The target was an anti-sigma regulatory factor from Eubacteriales.

Target sequence: MKSADTVSLCIPLKAEYVSVVRLTASGVASRAGFDIDSIEDIKVALSEVLGKIIENQPSIDRINIDFVLQGDGISVNIDIPESIPDLFNNEEDKFALAIIKSLMDDMEMIRQDHIVITMVKKLGKAV

Starting nanobody, numbered sequentially along the chain: QLQLVESGGGLVQPGGSLRLSCEASGFTISGLATYWYRQAPGKQRELVAFILNSRSIVYADSVKGRFTISRDNAKNTVYLQMNSLRPEDTAIYYCVTIVLTDFDRRDYWGKGTPVTVSS

Structure prediction before any mutation:
């Protein structure tokens, strides 16, 4: 019986608003019980993903981001209401993808007429 | 004044080794995301290696097993150990540190250190 609280953002798709996403991530991840290193991992992963989306210059002017608090971690869902065929499909994006996957426990991307990116971070493991 | 200074580049024969250094001054590099990029003449800049902490290290496929990124916090320096060098590793190598706050992101670039691998 674990509730799944969700914090949702709709922000302008501009570099100066990525900091609002990071600030929200810090607060939500702190409430979820993550330590400082894990919070930093989440923030860097978000910066990489959003930076790549902005670099691809989509025609949309807003983006939706959901932080889903689960009993054992957090899921971050990014909904891009536009197809971006080249996102994470070139050598430079491949490296950014590898960085994100090193920071988060899971990452999935569904590509259809729009893109949904889901990143998962689990609460700490034994050392 | 915030600076990154790369050093350790030079001319080396194929199969040789070089150790690049990226020394930060004016800020503490510990806990910051640091990248090595390289750019060969006439080519786009490419990512080579990334470090955030000991568990978050990533390499480009072209350098895996040959290059090692590390950080010495006491010397405020990030290193790139480059072994088994090949002519295609010839490039100017840049160190980039990202200073990430809850309010801003700033990318600091060094001026680059040239590496030439030729027989």

All structures and binding effects described here were computed, not measured.

Changing binder leucine 52 to phenylalanine (CDR2) and aspartate 104 to glycine (CDR3) improved predicted affinity over the starting design, and both edits were kept. The starting nanobody could not be placed reliably. Now its Phe52 ring lay against target Glu40, Asp41, Val44 and Leu103, and its Gly104 backbone hydrogen-bonded to target Arg22. Broader aromatic packing and a more pliable loop may both have helped.

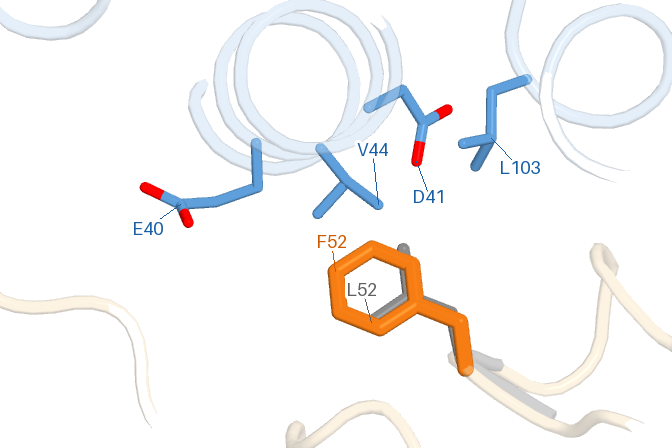
Leucine 52 to phenylalanine, with the old side chain gray, the new one orange, and target Glu40, Asp41, Val44 and Leu103 blue. The close-ups each come from a single predicted structure, whose polar contacts are dashed; the discussion ignores those that don't recur across predictions.

For the variant with arginine 55 to leucine (CDR2) and leucine 100 to isoleucine (CDR3), predicted affinity fell sharply relative to the best design so far. Binder Arg55 had formed a salt bridge with target Asp41, and binder Leu100 had rested on target Arg22, Val44 and Ser47. No dependable complex emerged, perhaps because of the lost charge or the altered branching.

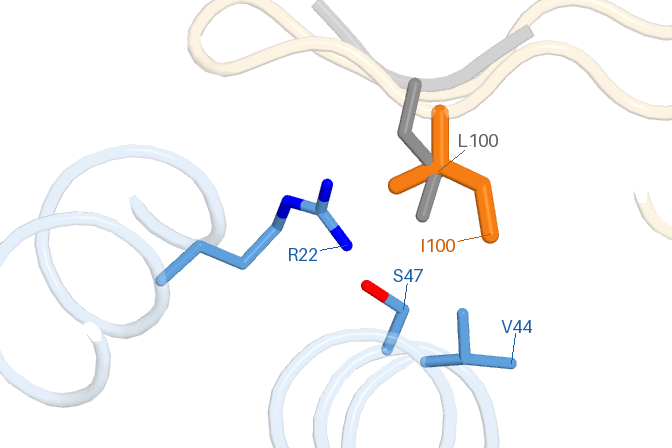
Leucine 100 to isoleucine, with target Arg22, Val44 and Ser47.

Following tyrosine 35 to aspartate (CDR1) and phenylalanine 50 to tyrosine (CDR2), the target was predicted to be bound far more weakly. Binder Tyr35 had hydrogen-bonded to target Glu48 and touched Ile99, while binder Phe50 had covered target Phe95 and Ile99. The binding mode became uncertain; a carboxylate facing glutamate and a hydroxyl in a nonpolar patch were both plausible causes.

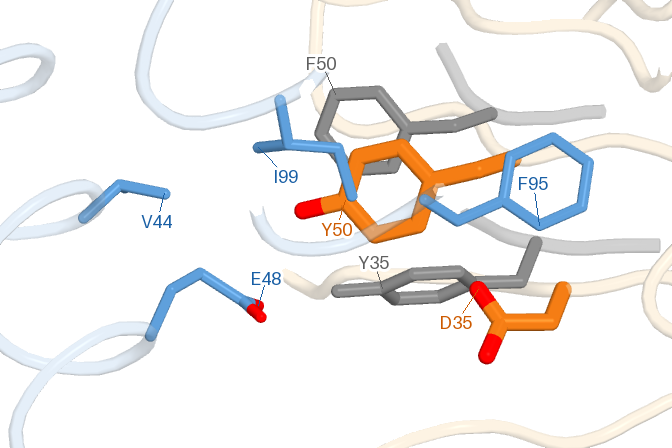
Tyrosine 35 to aspartate and phenylalanine 50 to tyrosine, with target Glu48, Phe95 and Ile99.

With alanine 33 to glutamine (CDR1) and phenylalanine 103 to isoleucine (CDR3) in place, modelled binding strengthened, and both edits were carried forward. Binder Gln33 reached target Val44, where the shorter alanine had lacked a stable partner, while residue 103 still only grazed target Ser19. Binder Tyr35 also gained packing against target Phe95, and binder Asp61 a salt bridge to target Lys94.

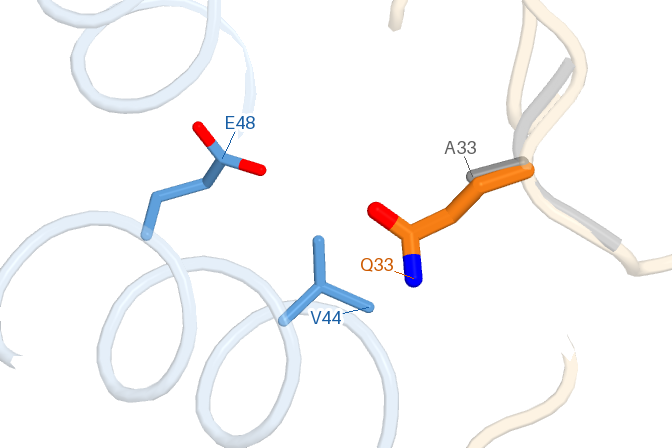
Alanine 33 to glutamine, with target Val44 and Glu48.

The variant with threonine 34 to asparagine (CDR1) and arginine 105 to glutamate (CDR3) looked like a step backward in predicted binding. Residue 34 made no lasting contact either way. Binder Glu105 turned a glancing contact with target Arg22 into a salt bridge and hydrogen-bonded to Ser47. However, binder Tyr35 lost its packing on target Phe95 and Ile99, and binder Asp61 its salt bridge, which may have outweighed those gains.

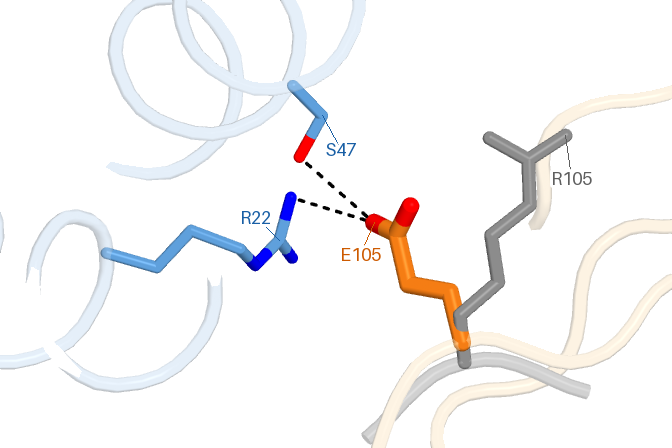
Arginine 105 to glutamate, with target Arg22 and Ser47.

The expected effect of serine 56 to alanine (CDR2) and glycine 104 to alanine was little change in binding, and neither was retained. Binder residue 56 traded a hydrogen bond to target Ser102 for packing against Leu103. Binder residue 104 lost its backbone bond to target Arg22, while binder Asp102 gained a salt bridge to target Lys43. These changes may have cancelled out.

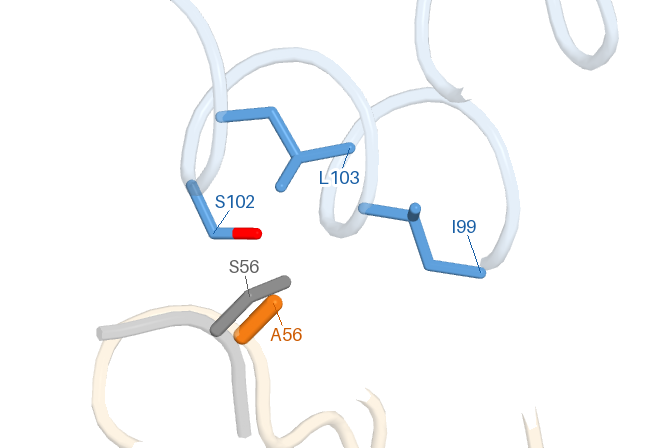
Serine 56 to alanine, with target Ile99, Ser102 and Leu103.

Serine 56 to leucine with aspartate 102 to threonine (CDR3) greatly diminished predicted affinity versus the best design so far. Binder Ser56 had bonded to target Ser102, and binder Asp102 had leaned on target Leu23. The variant had no trustworthy placement, so crowding by leucine could not be separated from disturbance of CDR3.

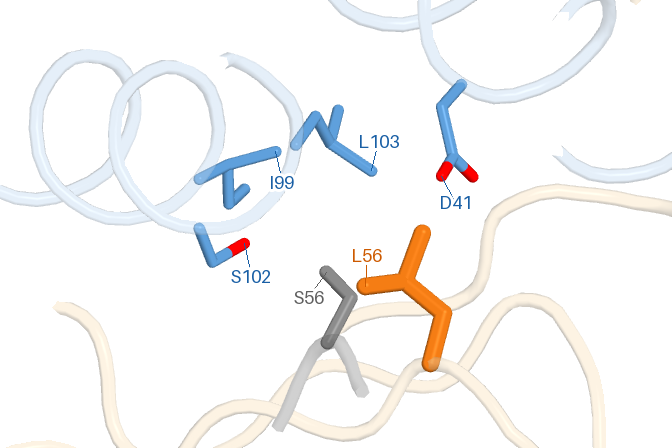
Serine 56 to leucine, with target Asp41, Ile99, Ser102 and Leu103.

For the variant with glutamine 33 to tyrosine and leucine 100 to valine, computed affinity dropped steeply. Both original binder residues had contacted target Val44, with Leu100 also meeting target Arg22. The new complex was poorly defined; tyrosine may have been too bulky, or valine too short and branched too near the backbone.

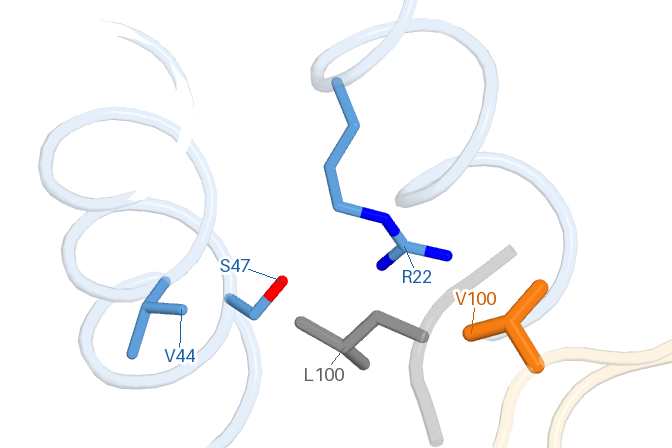
Leucine 100 to valine, laid onto the earlier design's pose, with target Arg22, Val44 and Ser47.

Following serine 56 to alanine and arginine 105 to glutamate, the target was predicted to be bound more tightly, making this the best design so far. Binder Ala56 again exchanged the bond to target Ser102 for nonpolar contact with Leu103. Binder Glu105, like the arginine, only brushed target Arg22, though its charge may have suited that neighbor better. The gain came despite binder Asp61 approaching the similarly charged target Glu91, and neither edit was tested alone.

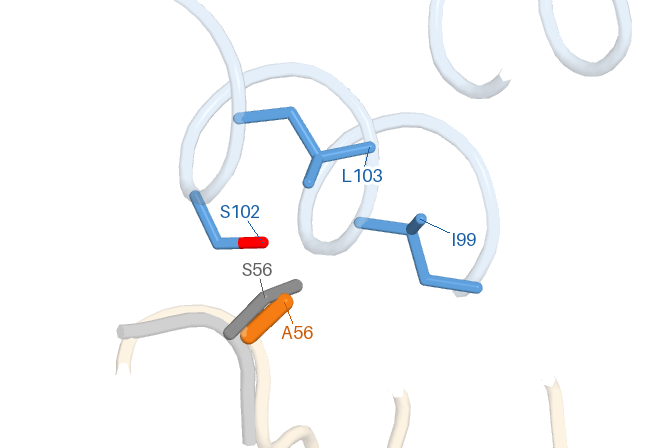
Serine 56 to alanine, with target Ile99, Ser102 and Leu103.

With glutamine 33 to proline and glutamate 105 to glutamine in place, the target was engaged about equally well in the model, and the edits were not adopted. Binder Pro33 still met target Val44, suggesting that the amide was dispensable, and residue 105 stayed peripheral. Binder Leu100 gained contact with target Ser47, while binder Tyr35 lost its packing against target Phe95.

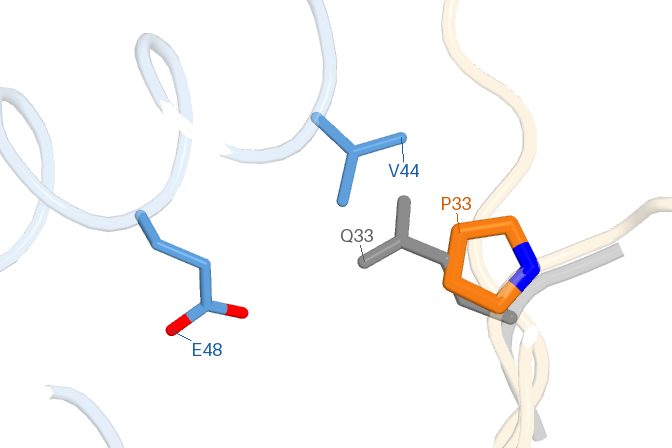
Glutamine 33 to proline, with target Val44 and Glu48.

The variant with threonine 34 to asparagine and serine 54 to proline (CDR2) looked like an improvement in predicted binding, and both edits were kept. Neither position touched the target consistently before or after, so direct contacts did not explain the gain. Proline may have stiffened the loop, and binder Arg55 no longer sat near the positive charge of target Lys121.

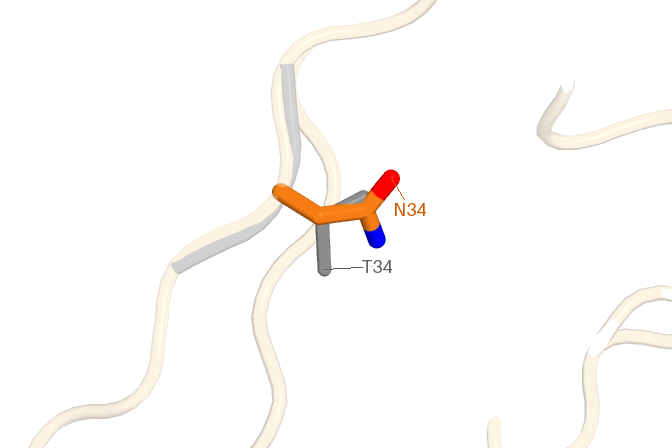
Threonine 34 to asparagine, with no target residue close enough to be drawn.

The expected effect of glycine 104 to aspartate and glutamate 105 to arginine was weaker binding. Restoring these starting residues removed both the backbone bond from binder residue 104 to target Arg22 and the light contact at 105. A new salt bridge between binder Asp102 and target Lys43 apparently did not compensate.

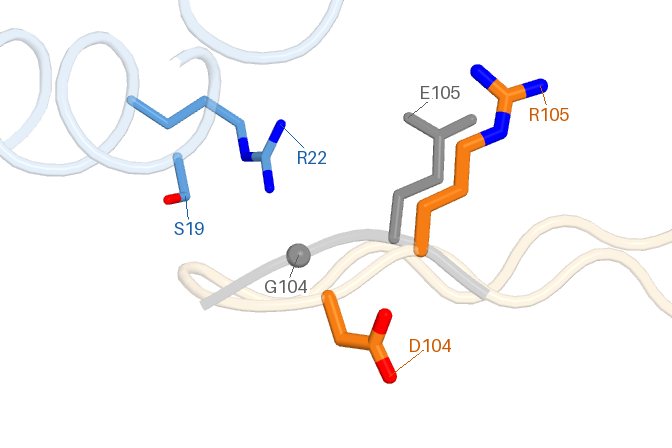
Glycine 104 to aspartate and glutamate 105 to arginine, with target Ser19 and Arg22.

Arginine 55 to lysine with tyrosine 59 to isoleucine (CDR2) roughly retained the predicted affinity of the best design so far, without replacing it. Before and after, binder residues 55 and 59 only skimmed target Ser102 and Phe95, respectively, consistent with tolerant edge positions. Binder Asp102 added a backbone hydrogen bond to target Ser19 without evident benefit.

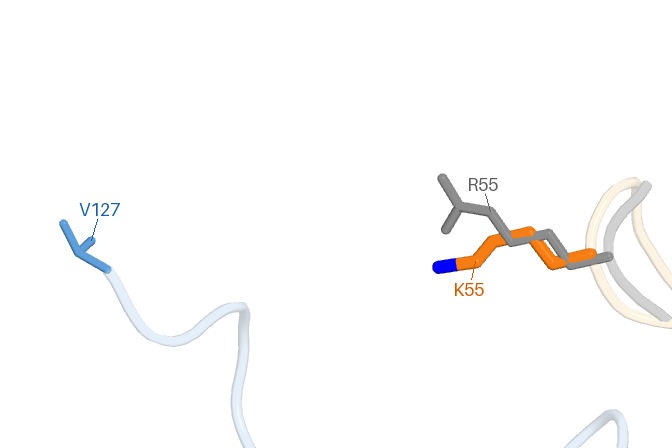
Arginine 55 to lysine, with target Val127.

For the variant with valine 58 to glutamine (CDR2) and threonine 101 to valine (CDR3), predicted affinity fell by a large margin. Binder Val58 had nestled among target Phe95, Ala98 and Ile99, and binder Thr101 had bonded through its backbone to target Arg22. No reliable arrangement was found, possibly because a polar amide suited that hydrophobic patch poorly or because valine reshaped CDR3.

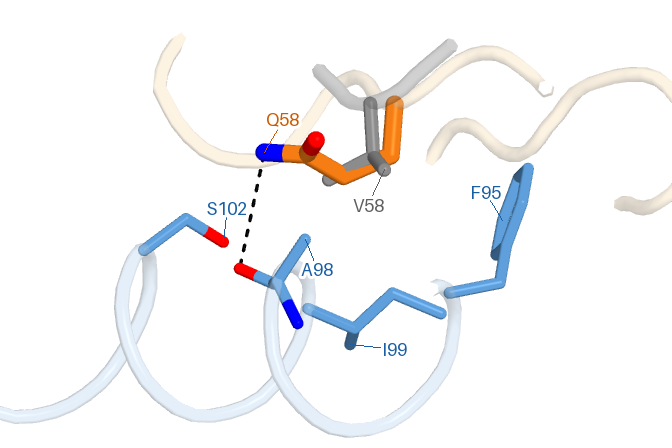
Valine 58 to glutamine, with target Phe95, Ala98, Ile99 and Ser102.

Following threonine 101 to glutamate and aspartate 102 to serine, the target was predicted to be bound much less well. Both binder positions disengaged, giving up the backbone bond to target Arg22 and the packing on Leu23. Binder Leu100 also left target Arg22, and binder Tyr35 left target Phe95. New polar bonds from binder Glu105 to target Arg22 and Ser47 seemed a poor substitute.

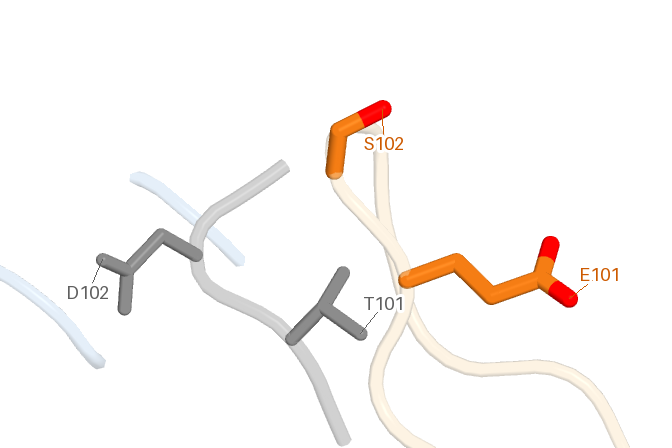
Threonine 101 to glutamate and aspartate 102 to serine, with the old binder laid onto the new pose and no target residue near enough to draw.

With tyrosine 35 to proline and phenylalanine 52 to glycine in place, modelled binding was far weaker. Binder Tyr35 had joined target Glu48, Phe95 and Ile99, and binder Phe52 had covered target Glu40, Val44 and Leu103. The nanobody could no longer be positioned with confidence, plausibly because both rings were gone or its backbone was distorted.

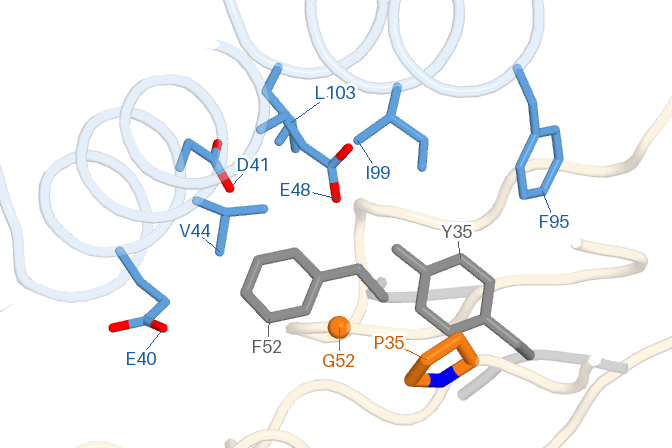
Tyrosine 35 to proline and phenylalanine 52 to glycine, with target residues including Val44, Glu48, Ile99 and Leu103.

The variant with arginine 55 to leucine and glycine 104 to tryptophan looked like a setback in predicted binding. Binder residue 55 remained marginal, but Trp104 lacked glycine's backbone bond to target Arg22, suggesting that bulk disfavored that loop shape. Binder Asp102 gained bonds to target Ser26 and Lys43, apparently too little to compensate.

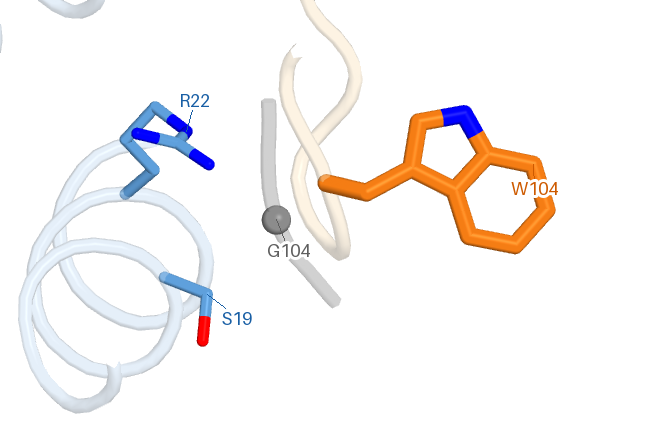
Glycine 104 to tryptophan, with target Ser19 and Arg22.

The best design overall carried Gln33, Asn34, Phe52, Pro54, Ala56, Ile103, Gly104 and Glu105. It had a confidently modelled interface and was predicted to bind far better than the start.

Final sequence: QLQLVESGGGLVQPGGSLRLSCEASGFTISGLQNYWYRQAPGKQRELVAFIFNPRAIVYADSVKGRFTISRDNAKNTVYLQMNSLRPEDTAIYYCVTIVLTDIGERDYWGKGTPVTVSS

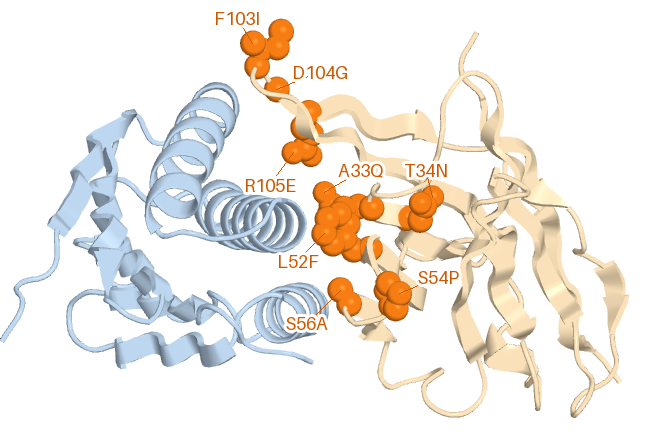
The final complex, with the target pale blue, the binder pale orange, and side chains that differ from the start as orange spheres.

The predictions favored a binder that covered the target's helical nonpolar surface. Binder Tyr35, Phe50 and Val58 supplied aromatic or aliphatic packing on target Phe95 and Ile99, with framework Leu47 and Ala60 also meeting the former. Around target Val44 and Leu103, the favored binder had an aromatic ring at 52, glutamine or proline at 33, and a small residue at 56. Binder Tyr35 and Asn53 provided hydrogen bonds to target Glu48 and Asp41. In CDR3, the predictions favored Leu100 and the backbones of Thr101 and Gly104 around target Arg22, with binder Asp102 against target Leu23.

They disfavored removing the aromatic rings, adding polarity to the hydrophobic patch, beta-branching at 100, replacing Asp102, and bulky residues at 33, 56 or 104. Extra salt bridges did not appear to make up for lost packing. Because every variant paired two edits, these single-position preferences remained inferences.